Designing an antibody against ComFB

An aspartate on a helix of the target, late competence development protein ComFB from Clostridium, marks where the antibody's heavy-chain CDR-H2 loop settles. Around it lies a mostly helical site that mixes charged, polar and hydrophobic side chains.

Target sequence: MYNVINYMEIWVNEYMDVLLERSGGCKCDNCKRDIFTLSLNNLKPCYVATPIGNIMARLESTKQQFETDIIVEITKAINKINSNPNH

Starting antibody Fv: VH: QVQLVQSGAEVKKPGASVKVSCKASGYTFTHYAINWVRQATGQGLEWMGWINPFTERTGYAQKFQGRVTMTRNTSISTAYMELSSLRSEDTAVYYCARPVAPSLIFQLAYWGQGTTVTVSS VL: QSVLTQPPSVSAAPGQKVTISCSGSSSNIGSNPVSWYQQLPGTAPKLLIYDNNKRPSGIPDRFSGSKSGTSATLGITGLQTGDEADYYCGTWDDSDDDSLVFGGGTKLTVL

Folding the sequences together gives this model.
């Protein structure tokens, strides 16, 4: 099986920590999982097979290009999950 | 140096549409959202929405949902805001603005010079 | 009407200090970073403070920002006549309609 990484998962996880801290919302594992899942289901995946050299530089540019969408979807997900937590 | 240069003033009749352009330079256009903010004479700032120039995703303020369309042309680094069914209350200066950083998408550091739109009978 | 409440005006003499308040709620200032804008007459807004308390390059340190709970404050020391302007706070509102919200603005008079 080939090494294929969905970088959208990595970026969502990275931004989610920052945005949850700012919002003061629930940080339990169940809420984090629900926020992560809801955010990913509203974003396009970004699959990368081998993250080397100039591919990594292009990934940083691509991360910036999706950043607004990522932040908006996480923010919406935090609001929705905090209103109806599954715990 | 980051620069946002907007199209010139417009005079419109009620019921018409207006399309304002915002040409960006000095940065990678697809890395930052473009926000649109308007200001009626002697009034405060009113956010209209944003567009991600790379994905074309938009988010509109509820007040403008159904009347506003935000688009872009990446080959010329230009964003557009079109407002339809104009009323006299739409008379304002319209600004495009870019965030200070990609991760601070609503902290608006760079503003266009503004485009005056006058709606009169 | 503004989701964020600011005093409509403040005034102070040159060299003095002034503060401008911005009151919001848990869905906006309480959860999101605050920015402050200066608007000189006839010009576009200028970012003075972002991320609650950070200054962009070129903004002197006599401008400061802070946030506590659901309120934010812009501080200006060493007032100059060139500071006479309208000042706006802004932040994202996490309510069901998700929007960028601004305060109603504060006119600063220096005299």

That aspartate is target D69. Initially, the heavy chain covers much of target S61 to E73, while the light chain reaches target R22, S23 and N79. Numbering runs sequentially along each chain rather than following an antibody scheme. Every structure and effect on binding described here comes from computation, not experiment. Each variant is made from, and compared with, the current lead, meaning the best design so far.

1. Light-chain N to S at position 32 gives a large predicted loss. This CDR-L1 asparagine has no steady target contact, yet the serine variant cannot be placed confidently on the target. The contacts do not explain the result, though the asparagine may support its loop's shape.

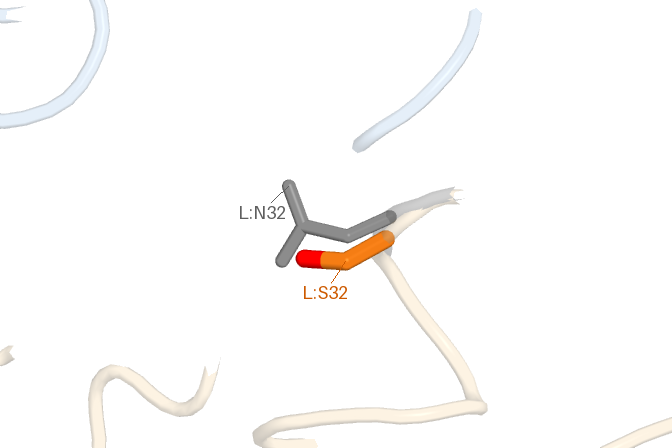
Light-chain N to S at position 32, overlaid on the earlier pose, has the old side chain gray and the new one orange, with no target residue (blue in other close-ups) near enough to draw. These views use one predicted model apiece and draw its polar contacts as dashes; some don't hold up in repeat predictions, and the text doesn't count them.

2. With light-chain D to V at position 94, the modelled interface improves. In CDR-L3, the aspartate's backbone hydrogen bond to target N79 gives way to valine packing against that residue, while light-chain S31 loses its hold on target S23. An uncharged side chain may sit more comfortably here. This variant becomes the current lead.

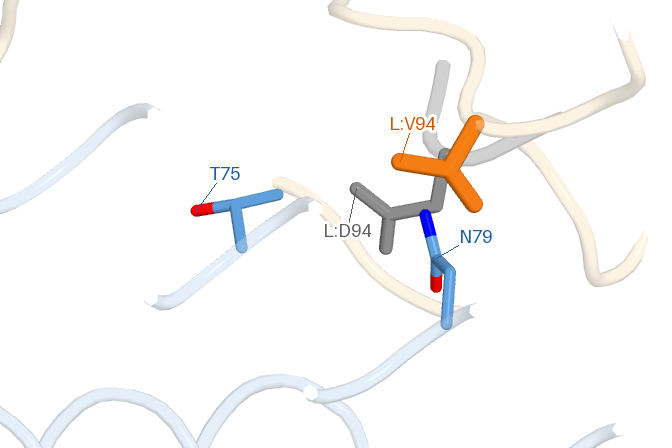
Light-chain D to V at position 94, beside target T75 and N79.

3. Light-chain V to I at position 94 performs about the same in silico. Isoleucine still rests against target N79, and the backbone hydrogen bond returns, but the extra carbon apparently adds little. Valine stays.

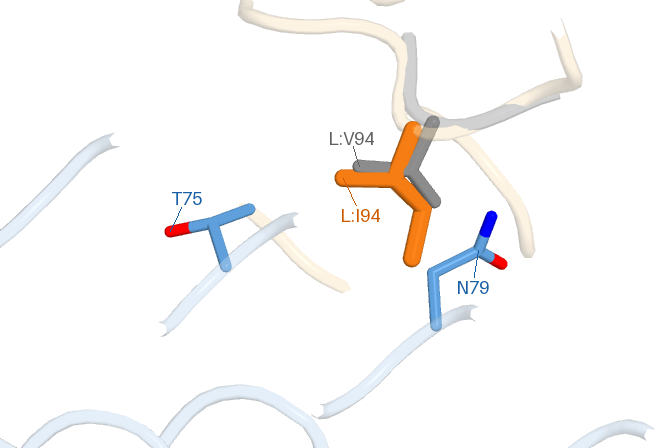
Light-chain V to I at position 94, with target T75 and N79.

4. Heavy-chain F to Y at position 54 is computed to be neutral. Either ring in CDR-H2 lies against target Q65 and F66, suggesting that the shared aromatic surface matters more than the hydroxyl. Phenylalanine is retained.

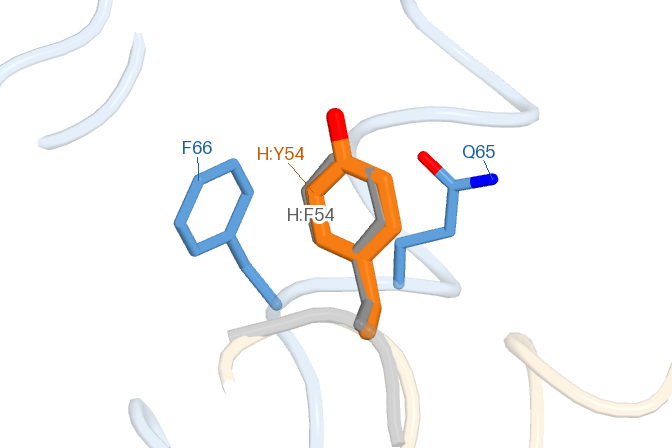
Heavy-chain F to Y at position 54, beside target Q65 and F66.

5. Heavy-chain T to V at position 30 makes a far poorer predicted binder. The CDR-H1 threonine touches and hydrogen-bonds to target Q65, whereas the variant has no reliable binding geometry. Valine is similar in shape but lacks the hydroxyl, so losing that bond is a plausible cause. Threonine stays.

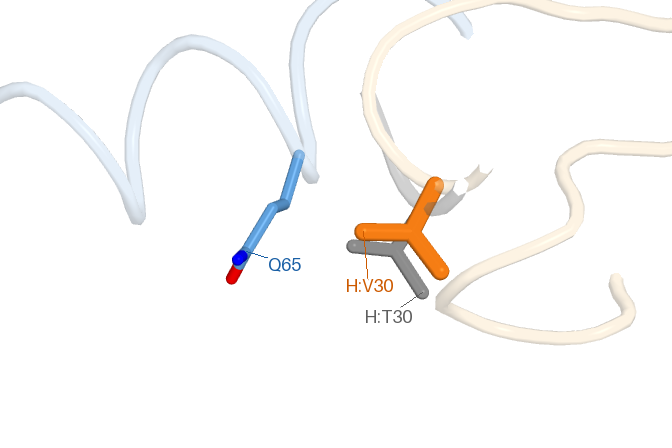
Heavy-chain T to V at position 30, near target Q65.

6. Heavy-chain P to A at position 102 leaves predicted binding essentially unchanged. Both residues contact target E67 from CDR-H3, so proline's rigid ring seems unnecessary for that contact. The mutation is not kept.

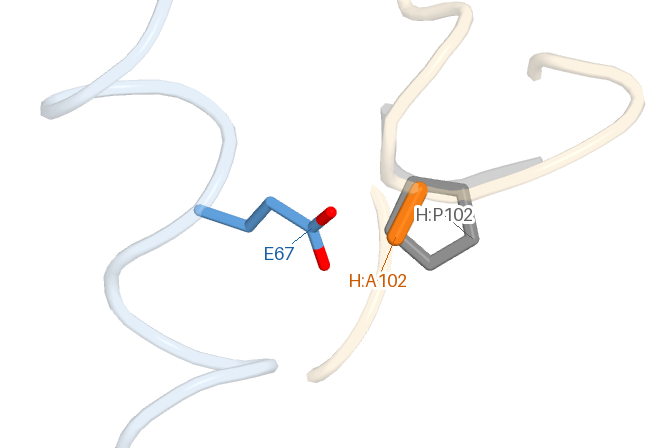
Heavy-chain P to A at position 102, next to target E67.

7. After heavy-chain R to A at position 57, the modelled interface deteriorates sharply. The CDR-H2 arginine forms a salt bridge with target E73, lies along D69 and E73, and hydrogen-bonds to the backbone of target N42. Alanine has neither the reach nor the charge, which probably explains why its variant finds no convincing placement. Arginine remains, despite the nearby positive charge of target K76.

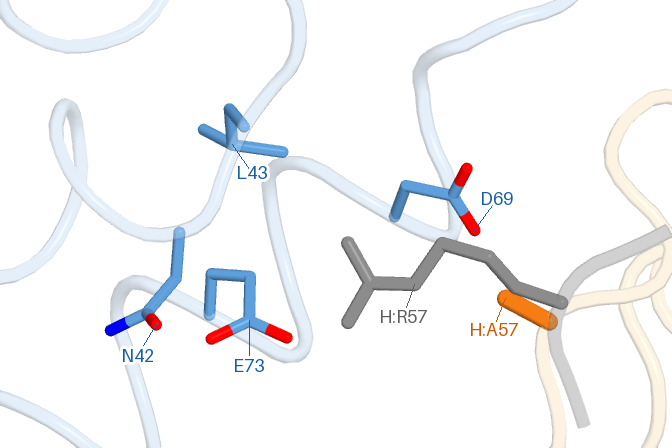
Heavy-chain R to A at position 57, among target N42, L43, D69 and E73.

8. Light-chain S to Y at position 31 underperforms in silico. The CDR-L1 serine only grazes target R22 and S23. Tyrosine instead meets target G25, and heavy-chain I105 gains contact with target V72. These added contacts do not explain the loss, though the ring may be awkward to accommodate. Serine is kept.

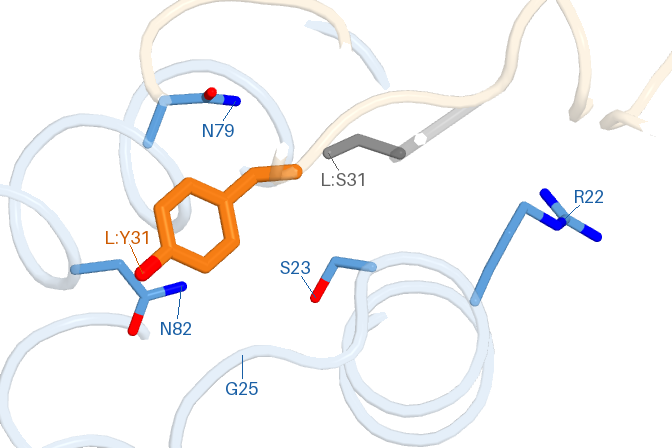
Light-chain S to Y at position 31, with target R22, S23, G25, N79 and N82.

9. Heavy-chain N to D at position 52 is computed to be strongly unfavorable. The CDR-H2 asparagine hydrogen-bonds to target D69 and the backbone of target Q65, while the variant's placement is uncertain. Aspartate lacks the amide's hydrogen-bond donor and would put a negative charge beside D69, a likely source of repulsion. The current lead stands.

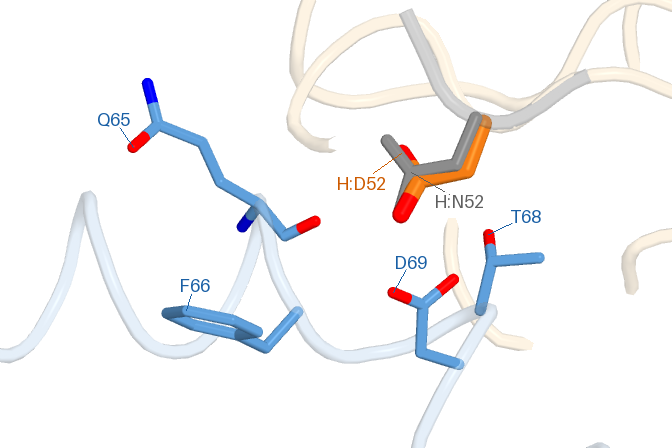
Heavy-chain N to D at position 52, overlaid on the earlier pose with target Q65, F66, T68 and D69.

10. Light-chain V to T at position 94 brings neither a predicted gain nor a loss. Threonine keeps the packing against target N79 and adds a backbone hydrogen bond to it, while light-chain S31 regains contact with target S23. Valine, isoleucine and threonine are all uncharged and beta-branched, which may be why they perform alike. Valine carries forward.

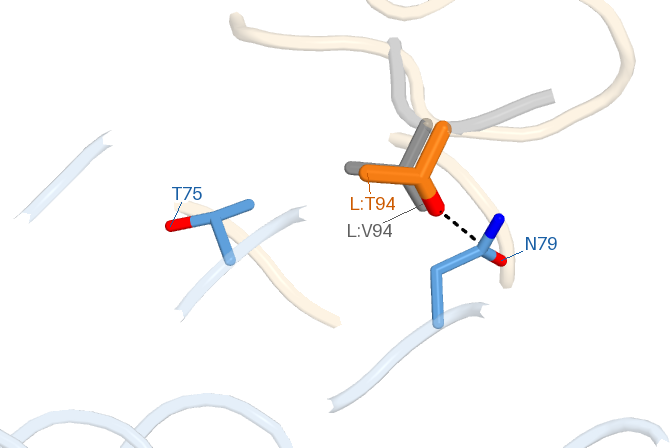
Light-chain V to T at position 94, near target T75 and N79.

11. Light-chain D to L at position 98 yields a predicted gain. The CDR-L3 aspartate hardly reaches target K76 and N79, whereas leucine settles against target V72 and K76. Valine and the hydrocarbon stem of lysine plausibly suit this nonpolar partner. Elsewhere, heavy-chain R57 no longer sits close to the like charge of target K76, and heavy-chain T30 loses packing against target Q65. The variant becomes the current lead.

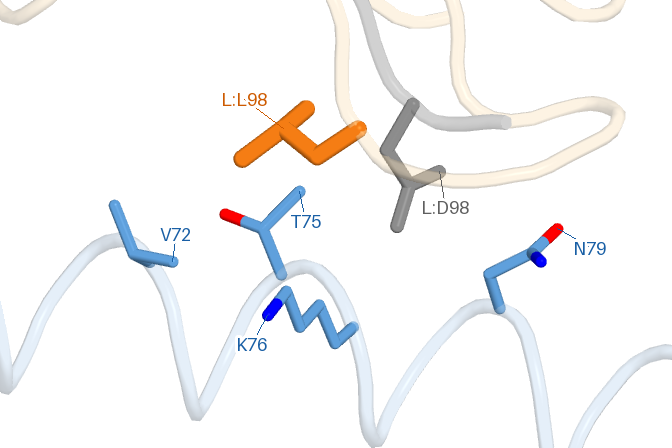
Light-chain D to L at position 98, facing target V72, T75, K76 and N79.

12. Heavy-chain W to Y at position 50 outperforms the current lead in silico. Tyrosine preserves this CDR-H2 position's contacts with target T68 and V72. Meanwhile, heavy-chain N52 gains packing against target T68, and light-chain L98 against target T75. The smaller ring may let its neighbors approach the helix more closely. The mutation joins the current lead.

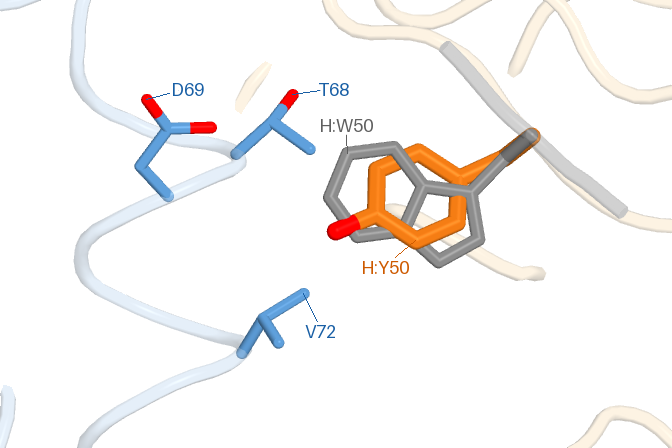
Heavy-chain W to Y at position 50, with target T68, D69 and V72.

13. Heavy-chain F to Y at position 54, tried in this new background, makes little predicted difference. The ring still meets target Q65 and F66, although heavy-chain H31 loses packing against target S61. The hydroxyl again seems to offer no advantage, and phenylalanine stays.

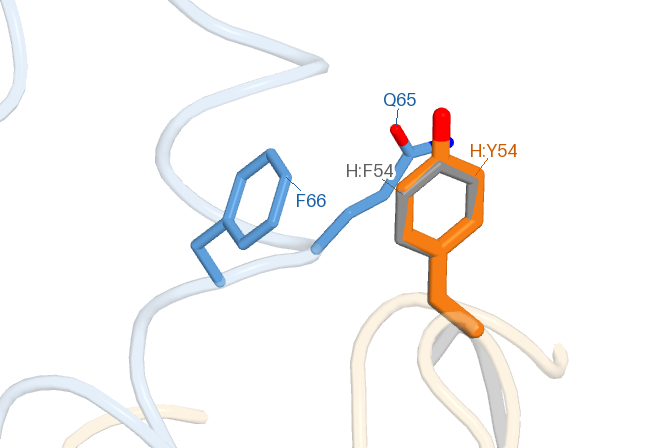
Heavy-chain F to Y at position 54, alongside target Q65 and F66.

14. Heavy-chain N to Y at position 52 produces a much poorer predicted binder. Asparagine fits against target T68 and D69 while hydrogen-bonding to D69 and the Q65 backbone. With tyrosine, no dependable complex emerges. The ring is probably too bulky and, like aspartate, cannot reproduce the amide's bonding pattern. Asparagine is retained.

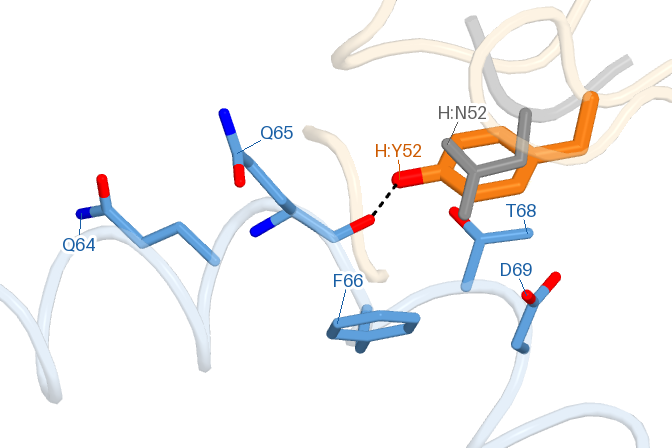
Heavy-chain N to Y at position 52, among target Q64, Q65, F66, T68 and D69.

15. Light-chain S to D at position 31 roughly matches the current lead in silico. Serine by now rests against target S23, as does aspartate, and heavy-chain S103 picks up contact with target I71. Given the tyrosine result, this position seems to tolerate a negative charge better than bulk. Serine stays.

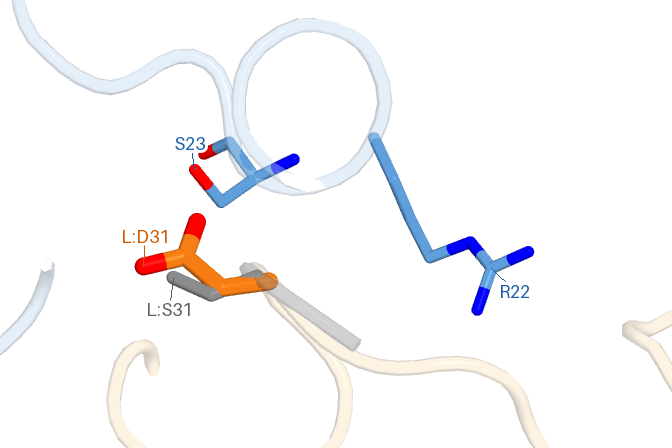
Light-chain S to D at position 31, beside target R22 and S23.

16. Light-chain D to E at position 93 is computed to be about neutral. Neither CDR-L3 residue engages the target steadily. Heavy-chain R57 gains a salt bridge with target D69 but loses packing against E73, and heavy-chain S103 meets target I71. These shifts bring no evident net benefit, and the mutation is dropped.

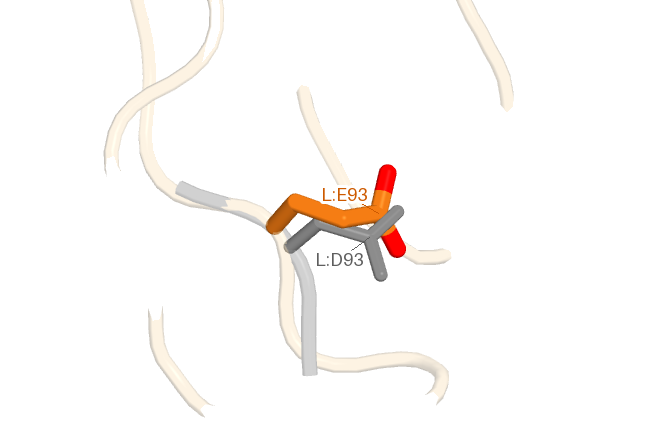
Light-chain D to E at position 93, with no target residue close enough to draw.

The best design overall is variant 12, which combines light-chain D to V at position 94, light-chain D to L at position 98 and heavy-chain W to Y at position 50. It is a far better predicted binder than the starting antibody, although confidence in its modelled interface is only moderate.

Final sequence: VH: QVQLVQSGAEVKKPGASVKVSCKASGYTFTHYAINWVRQATGQGLEWMGYINPFTERTGYAQKFQGRVTMTRNTSISTAYMELSSLRSEDTAVYYCARPVAPSLIFQLAYWGQGTTVTVSS VL: QSVLTQPPSVSAAPGQKVTISCSGSSSNIGSNPVSWYQQLPGTAPKLLIYDNNKRPSGIPDRFSGSKSGTSATLGITGLQTGDEADYYCGTWDVSDDLSLVFGGGTKLTVL

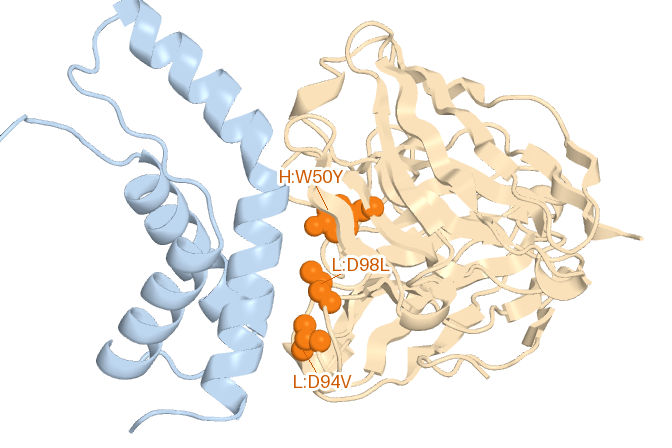
The whole final complex shows the target in pale blue and the antibody in pale orange, with side chains that differ from the start as orange spheres.

Against this target, the predictions favor a precise polar core on the heavy chain: a hydroxyl at position 30 for target Q65, a compact amide at 52 for target D69 and the Q65 backbone, and a long, positive side chain at 57 for target E73 and the N42 backbone. Aromatic rings flank this core, with tyrosine preferred to tryptophan at heavy-chain 50 and either phenylalanine or tyrosine accepted at 54. Heavy-chain H31, A33, T55 and I105 also contact the target, and light-chain D51 forms a salt bridge with target R22, but these positions are untested.

On the light chain, the predictions favor uncharged packing residues over aspartate in CDR-L3: valine, isoleucine or threonine at 94 against target N79, and leucine at 98 against target V72, T75 and K76. They argue against a bulky ring at light-chain 31, an acid or a large ring at heavy-chain 52, and removing the polar groups of heavy-chain T30 or R57. They also favor keeping light-chain N32, even though it has no steady contact with the target.